# Redesigning a minibinder for a MoaD/ThiS family protein

The target is a MoaD/ThiS family protein from the Terrabacteria group.

Target sequence: MQIEVSIPSMLRDCTKGKVKFPLEAQMLDEAISQIIIDYPLLRVHLYTESGELRKHVLIFYNDESIAWLERLDIPLQAGDRIMVFQAVSGG

Starting binder: SKKKKYLKAFKKKMLKAKKKFKKTGDEEEFVDNMQDTITEFPDLLFGEMKAEFLGVIEEVLRL

Backbone model:
Amino acid sequence: MQIEVSIPSMLRDCTKGKVKFPLEAQMLDEAISQIIIDYPLLRVHLYTESGELRKHVLIFYNDESIAWLERLDIPLQAGDRIMVFQAVSGG
Amino acid sequence: SKKKKYLKAFKKKMLKAKKKFKKTGDEEEFVDNMQDTITEFPDLLFGEMKAEFLGVIEEVLRL
Repeated sequence: MQIEVSIPSMLRDCTKGKVKFPLEAQMLDEAISQIIIDYPLLRVHLYTESGELRKHVLIFYNDESIAWLERLDIPLQAGDRIMVFQAVSGG
Repeated sequence: SKKKKYLKAFKKKMLKAKKKFKKTGDEEEFVDNMQDTITEFPDLLFGEMKAEFLGVIEEVLRL
């Protein structure tokens, strides 16, 4: 499924200048991992050294925070969106 | 309380960003305005009121 990812422009140096970009994935958890595969420079901003998502990183799947989802192995639909925000700038 | 005042201010700024997006269609500006608002309230977003602040963001995304 092709979905769309949006990031704040303060992170665009990590995505070759793109604030919105397409992503190919079948499941939500795969999509989140694929962001780092496509743009490795984002890892330090989104993940701890132990590989956990940073507490101050907010990820929304369409209109819902992933913090409320019991599981992330959710099938994606075409046109789905992921939005990323940081509650603490520069981490 | 002080926390309710901050939540009200946060929601007001988020709604303003959405209203502007509905008029301009500028999604990059919308995302950045939301990010700027989040940056203004970082400690409250991860304290005891996290759920309330996330709920405001979700409401704004749904509008």

Every structure here is a computer model, and every effect on binding is predicted from those models rather than measured.

## Helix 2 and its polar contacts

The binder's Gln35, in helix 2, lies against target Pro8, Met10, Phe85 and Gln86 and hydrogen-bonds to the Gln86 backbone. Does Q35H outperform the starting design? No, it is predicted to bind far worse. Histidine keeps the hydrogen bond but no longer packs against Met10 or Gln86. Its rigid ring may fit poorly here.

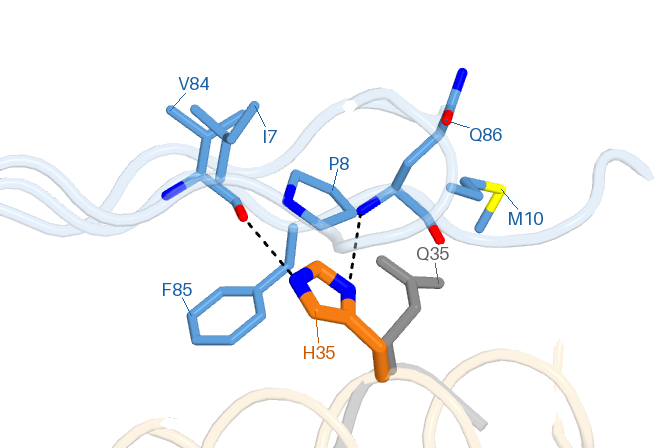
Q35H near target Pro8, Phe85 and Gln86, with the old side chain gray, the new one orange and target residues blue. Throughout, dashed lines are the polar contacts of just the one model drawn; the description keeps to bonds found in a majority of the models.

Binder Glu27 forms salt bridges with target Lys20 and Arg81, while its neighbor Glu28 rests on target Val19. What affinity change is expected from E27R with E28Q? A large decrease. The model cannot place the binder reliably. Arginine facing a positive patch is a plausible cause, though neither swap is tested alone.

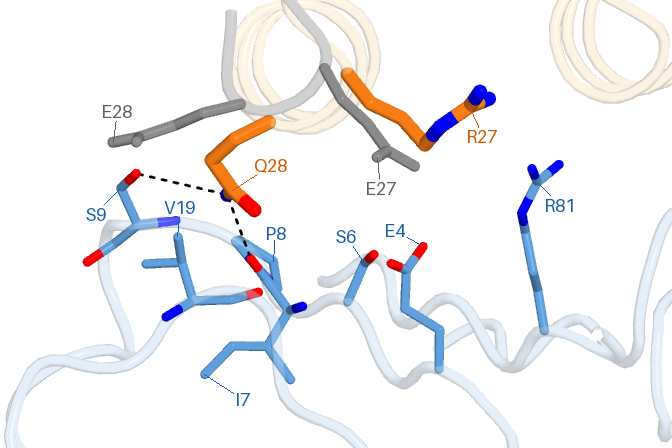
E27R and E28Q near target Glu4, Val19 and Arg81.

Along helix 2, Asp32 hydrogen-bonds to target Ser9, Met34 and Gln35 touch target Phe85, and Phe46 meets target Lys55 and His56. Is binding better or worse with D32V, M34F, Q35N and F46Y? Far worse, by prediction. No dependable bound structure emerges, although valine's inability to make side-chain hydrogen bonds could contribute.

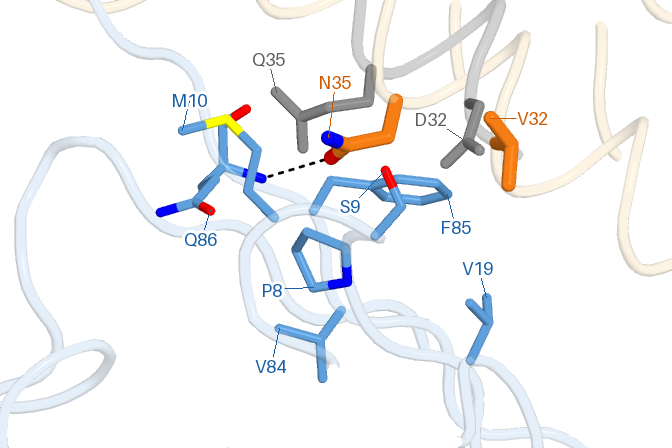
Q35N and D32V near target Pro8, Ser9 and Gln86.

Q35N alone shortens the amide side chain that reaches target Met10 and Gln86. Which way does affinity shift? Upward, the model predicts, making this the best design so far. Asn35 keeps target Pro8, Phe85 and the Gln86 backbone bond, while binder Thr39 replaces Ile38 against target Ala87. A compact residue may seat the helix better, but histidine had the same partners, so these alone do not explain the gain.

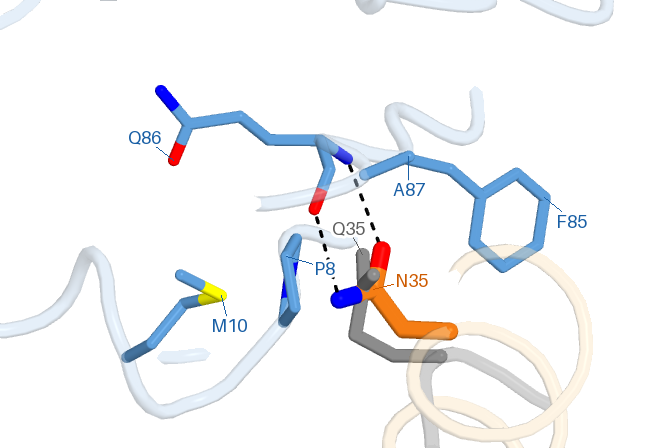
Q35N near target Pro8, Phe85, Gln86 and Ala87.

## The hydrophobic patch and its rim

The binder's Ile38 and Leu54 cover target Leu58, Phe85 and Trp68. Its Glu27 pairs with target Lys20 and Arg81, and its Arg62 bonds to the backbone of target Asp63. Does a mutant with E27D, I38N, L54F and R62T beat the best design so far? No, predicted binding is far weaker, and the binder's placement is uncertain. Polar asparagine on a greasy surface is one of several possible causes.

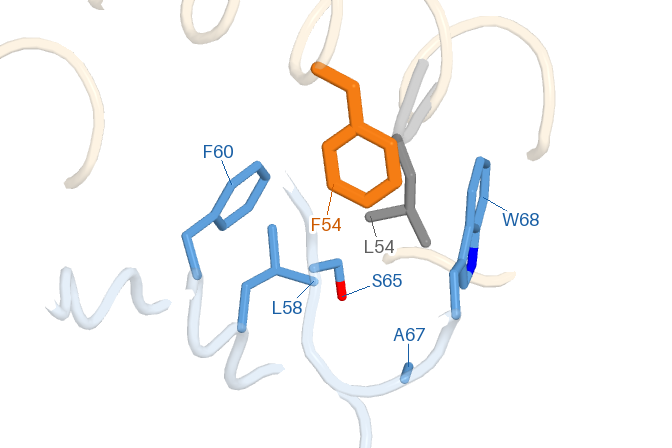
L54F near target Leu58, Phe60 and Trp68.

Binder Phe41, in helix 2, has no lasting contact with the target. What is the expected affinity change for F41H? A decrease. Histidine makes no steady contact either, but binder Leu45 loses touch with target Leu58. Phenylalanine may help support the binder's own shape.

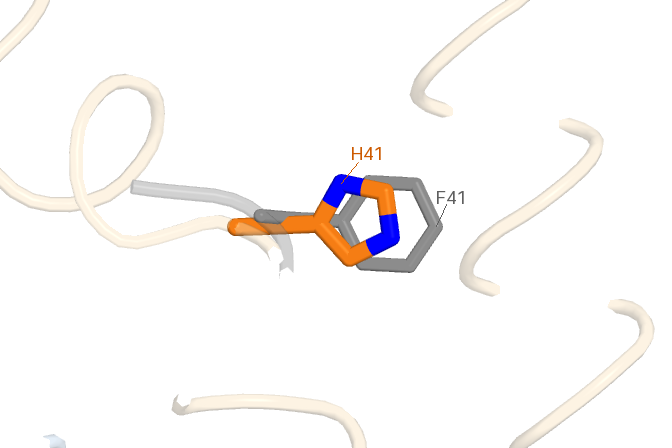
F41H, with no target residue close enough to draw.

Binder Thr39 touches target Ala87 and Val88, whereas the binder's Lys4, Pro42 and Asp43 have no regular partners. Is binding better or worse with K4L, T39A, P42F and D43E? Worse, in the model. Phe42 reaches target His56, Ala87 and Ser89, but Ala39 gives up target Val88. The added contacts may not repay what the other changes cost.

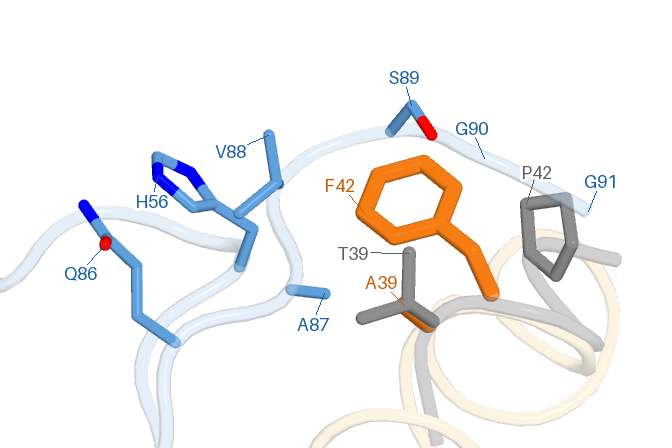
T39A and P42F near target His56, Ala87, Val88 and Ser89.

The binder's Met14 in helix 1, Asp26 in a loop, Pro42 in helix 2 and Glu52 in helix 3 all lack steady target contacts. Which way do M14A, D26N, P42A and E52P move affinity? It is predicted to rise, and all four swaps carry forward. Ala42 only grazes target His56 and Ala87, while binder Val31 gains target Pro8 and Phe85, and binder Phe46 replaces Leu45 on target Leu58. Subtle repacking may be responsible, but no single swap can take the credit.

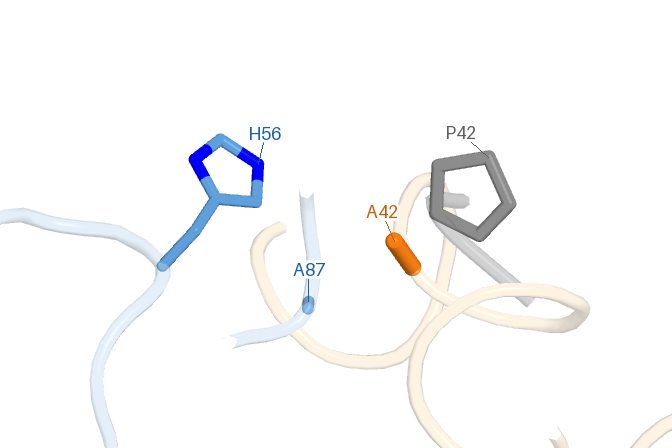
P42A near target His56 and Ala87.

## The acidic loop and the Ser9 contact

Binder Glu58, in helix 3, lies against target Phe60, Asp63 and Glu64 and hydrogen-bonds to target Trp68 and the Ser65 backbone. Does E58F outperform the best design so far? No, their predicted binding is alike, so glutamate stays. Phenylalanine touches Asp63 and Glu64 without those hydrogen bonds. Relief from charge repulsion may offset the loss.

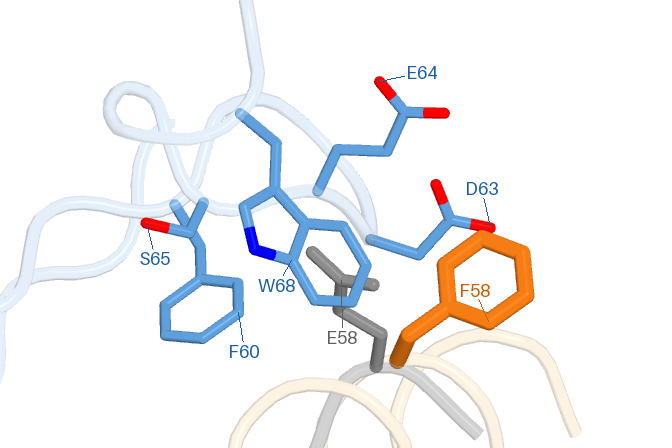
E58F near target Asp63, Glu64 and Trp68.

Binder Asp32 bonds to both the side chain and backbone of target Ser9, and binder Ile57 touches target Phe60. What should D32P with I57L do to affinity? A steep drop is expected. Leu57 keeps its partner, but Pro32 only brushes Ser9. Proline is the likelier culprit, since it removes the hydrogen bonds and can distort a helix.

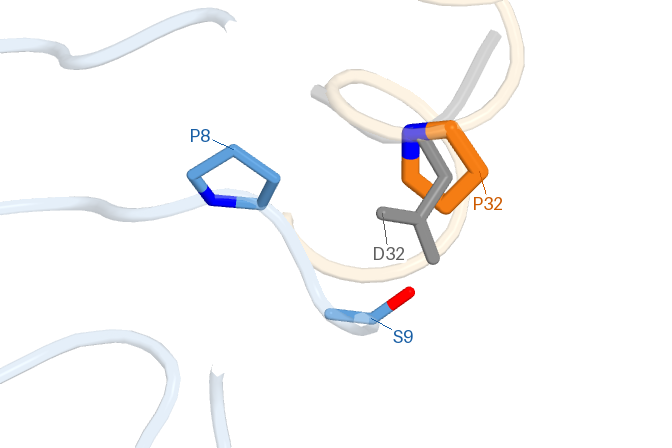
D32P near target Pro8 and Ser9.

Binder Tyr6, in helix 1, has no steady target partner, while binder Glu58 faces the target's acidic Asp63 and Glu64. Is binding better or worse with Y6E and E58K? Better, by prediction, and this mutant becomes the best design so far. Lys58 forms salt bridges with both acids, and Glu6 stays out of contact. Turning repulsion into attraction is the likely reason, though E58K is not tested alone.

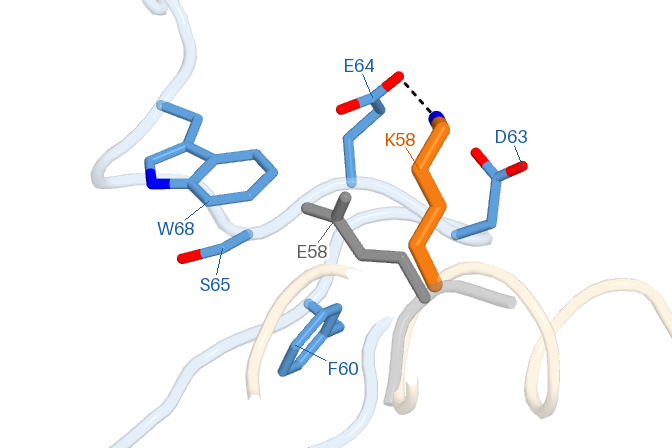
E58K near target Asp63, Glu64 and Ser65.

## Around the target's Trp68 and Phe85

On the binder, Phe30 touches target Met83, Ile38 covers target Leu58 and Phe85, Gly55 skims target Trp68, and Arg62 pairs with target Asp63. Which way does affinity go with F30I, I38Y, G55Y and R62N? Sharply downward, the model predicts, and it finds no trustworthy arrangement for the complex. The bulky tyrosines may crowd the interface, and asparagine cannot keep the salt bridge.

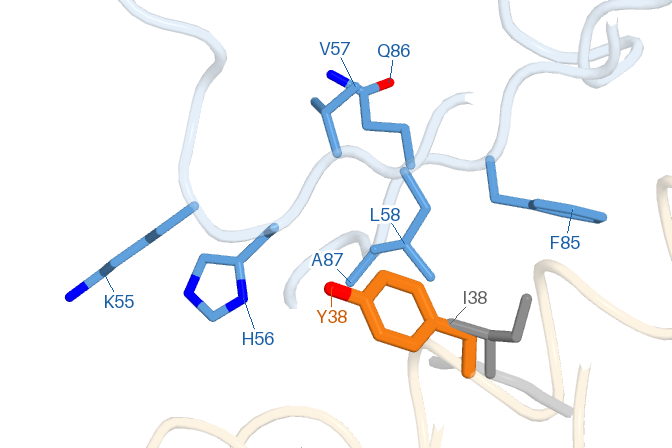
I38Y near target His56, Leu58 and Phe85.

Binder Asp32 holds target Ser9, and binder Leu54 nestles among target Leu58, Phe60 and Trp68. Does D32H with L54E improve on the best design so far? No, it is predicted to bind less well. His32 loses the Ser9 hydrogen bonds, while Glu54 bonds to Trp68 but leaves Leu58 and Phe60. Either loss could explain the decline.

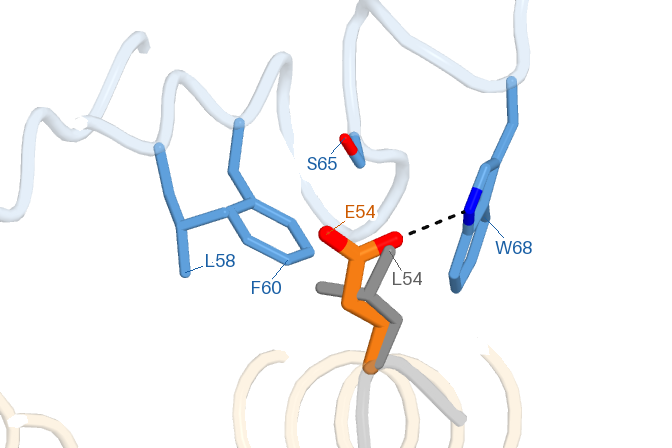
L54E near target Leu58, Phe60 and Trp68.

L54I changes the shape of that same leucine while keeping it hydrophobic. What affinity change is expected? None to speak of, and leucine stays. Isoleucine still reaches target Leu58, Phe60 and Trp68, which probably explains the tie, even though binder Lys58 loses its salt bridge to target Asp63.

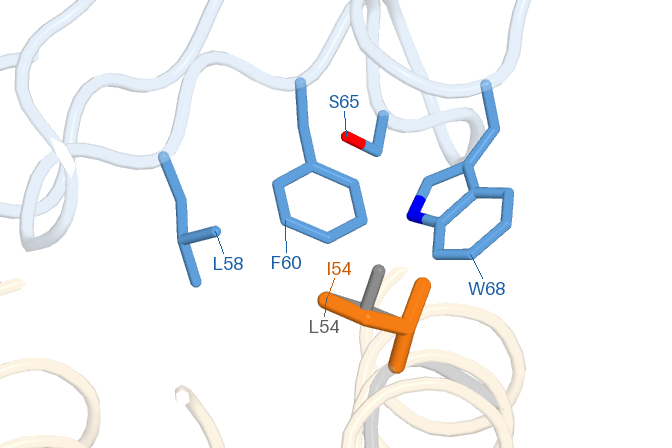
L54I near target Leu58, Phe60 and Trp68.

Binder Asn35 bonds to the backbone of target Gln86, and binder Ala51 rests on target Trp68. Is binding better or worse with N35L and A51P? Much worse, as modelled. Leu35 touches more of the target but lacks the hydrogen bond, Pro51 hardly reaches Trp68, and binder Thr39 loses its bond to the backbone of target Val88. Lost hydrogen bonds, a disturbed helix 3 or both may be responsible.

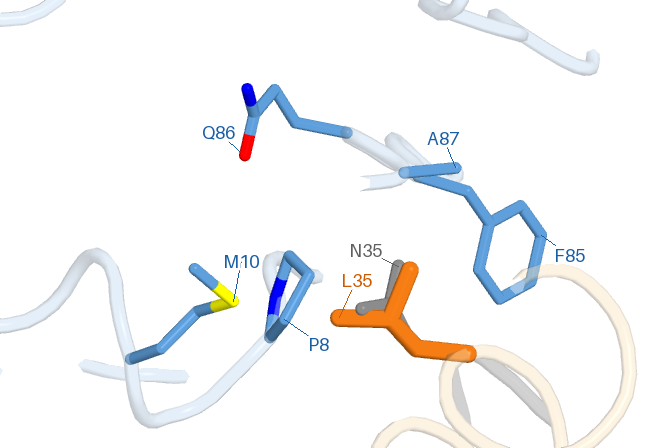
N35L near target Pro8, Met10, Phe85 and Gln86.

The binder's Glu28 and Ala51 lean on target Val19 and Trp68, respectively. Which way do E28V and A51W shift affinity? Neither way, by prediction, so they are not kept. Both new side chains retain their partners. Binder Lys50 gains target Trp68 while binder Leu54 loses target Leu58, and such trades may cancel out.

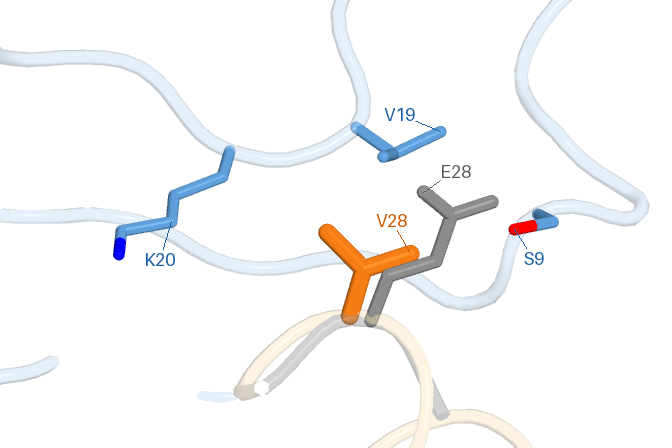
E28V near target Ser9, Val19 and Lys20.

Binder Thr37, in helix 2, makes no consistent target contact. Does T37I outperform the best design so far? No, the two are predicted to bind similarly, and threonine stays. Isoleucine finds no steady partner either, which probably explains why it matters so little.

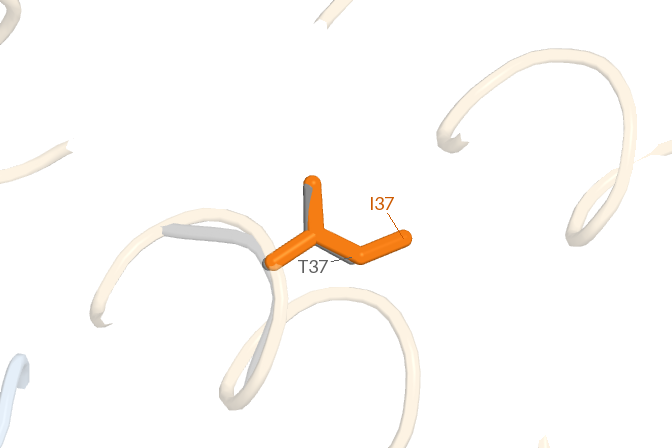
T37I, with no target residue close enough to draw.

## What this target wants

The best design overall carries Y6E, M14A, D26N, Q35N, P42A, E52P and E58K. It is predicted to bind far better than the start, and its interface is modelled with confidence.

Final binder: SKKKKELKAFKKKALKAKKKFKKTGNEEEFVDNMNDTITEFADLLFGEMKAPFLGVIKEVLRL

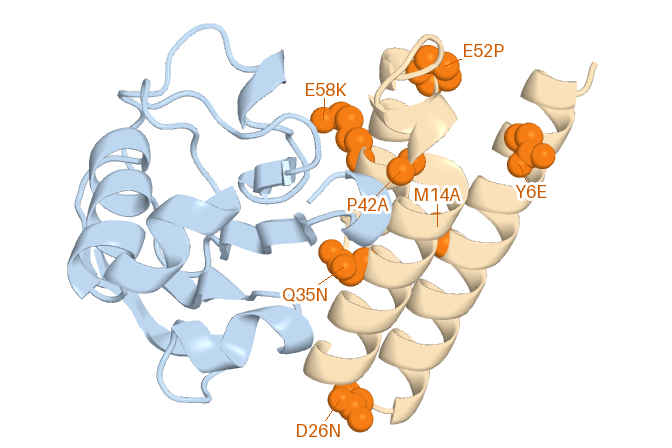
The final complex, with the target pale blue, the binder pale orange and side chains that differ from the start as orange spheres.

The predictions favor a hydrophobic center. The binder's Phe30, Val31, Met34, Ile38 and Phe46 cover target Pro8, Leu58, Met83 and Phe85, while its Ala51, Leu54, Ile57 and Leu61 extend that cover over target Phe60 and Trp68. Leucine and isoleucine both serve at position 54, and position 51 appears to have room for tryptophan.

Around that center, they favor well-matched polar residues on the binder: an acid at 27 for target Lys20 and Arg81, aspartate at 32 for target Ser9, and positive side chains at 58 and 62 for the target's acidic loop at Asp63 and Glu64. Asparagine at 35 and threonine at 39 bond to the target backbone at Gln86 and Val88. Of these preferences, asparagine has the cleanest support, because it improves predicted binding as a lone swap.

The predictions argue against histidine at binder positions 35 and 41. With less certainty, since these swaps come in groups, they also disfavor a positive charge at 27, losing the hydrogen bonds at 32 or 35, proline at 32 or 51, and polar or bulky aromatic side chains at 38 and 54.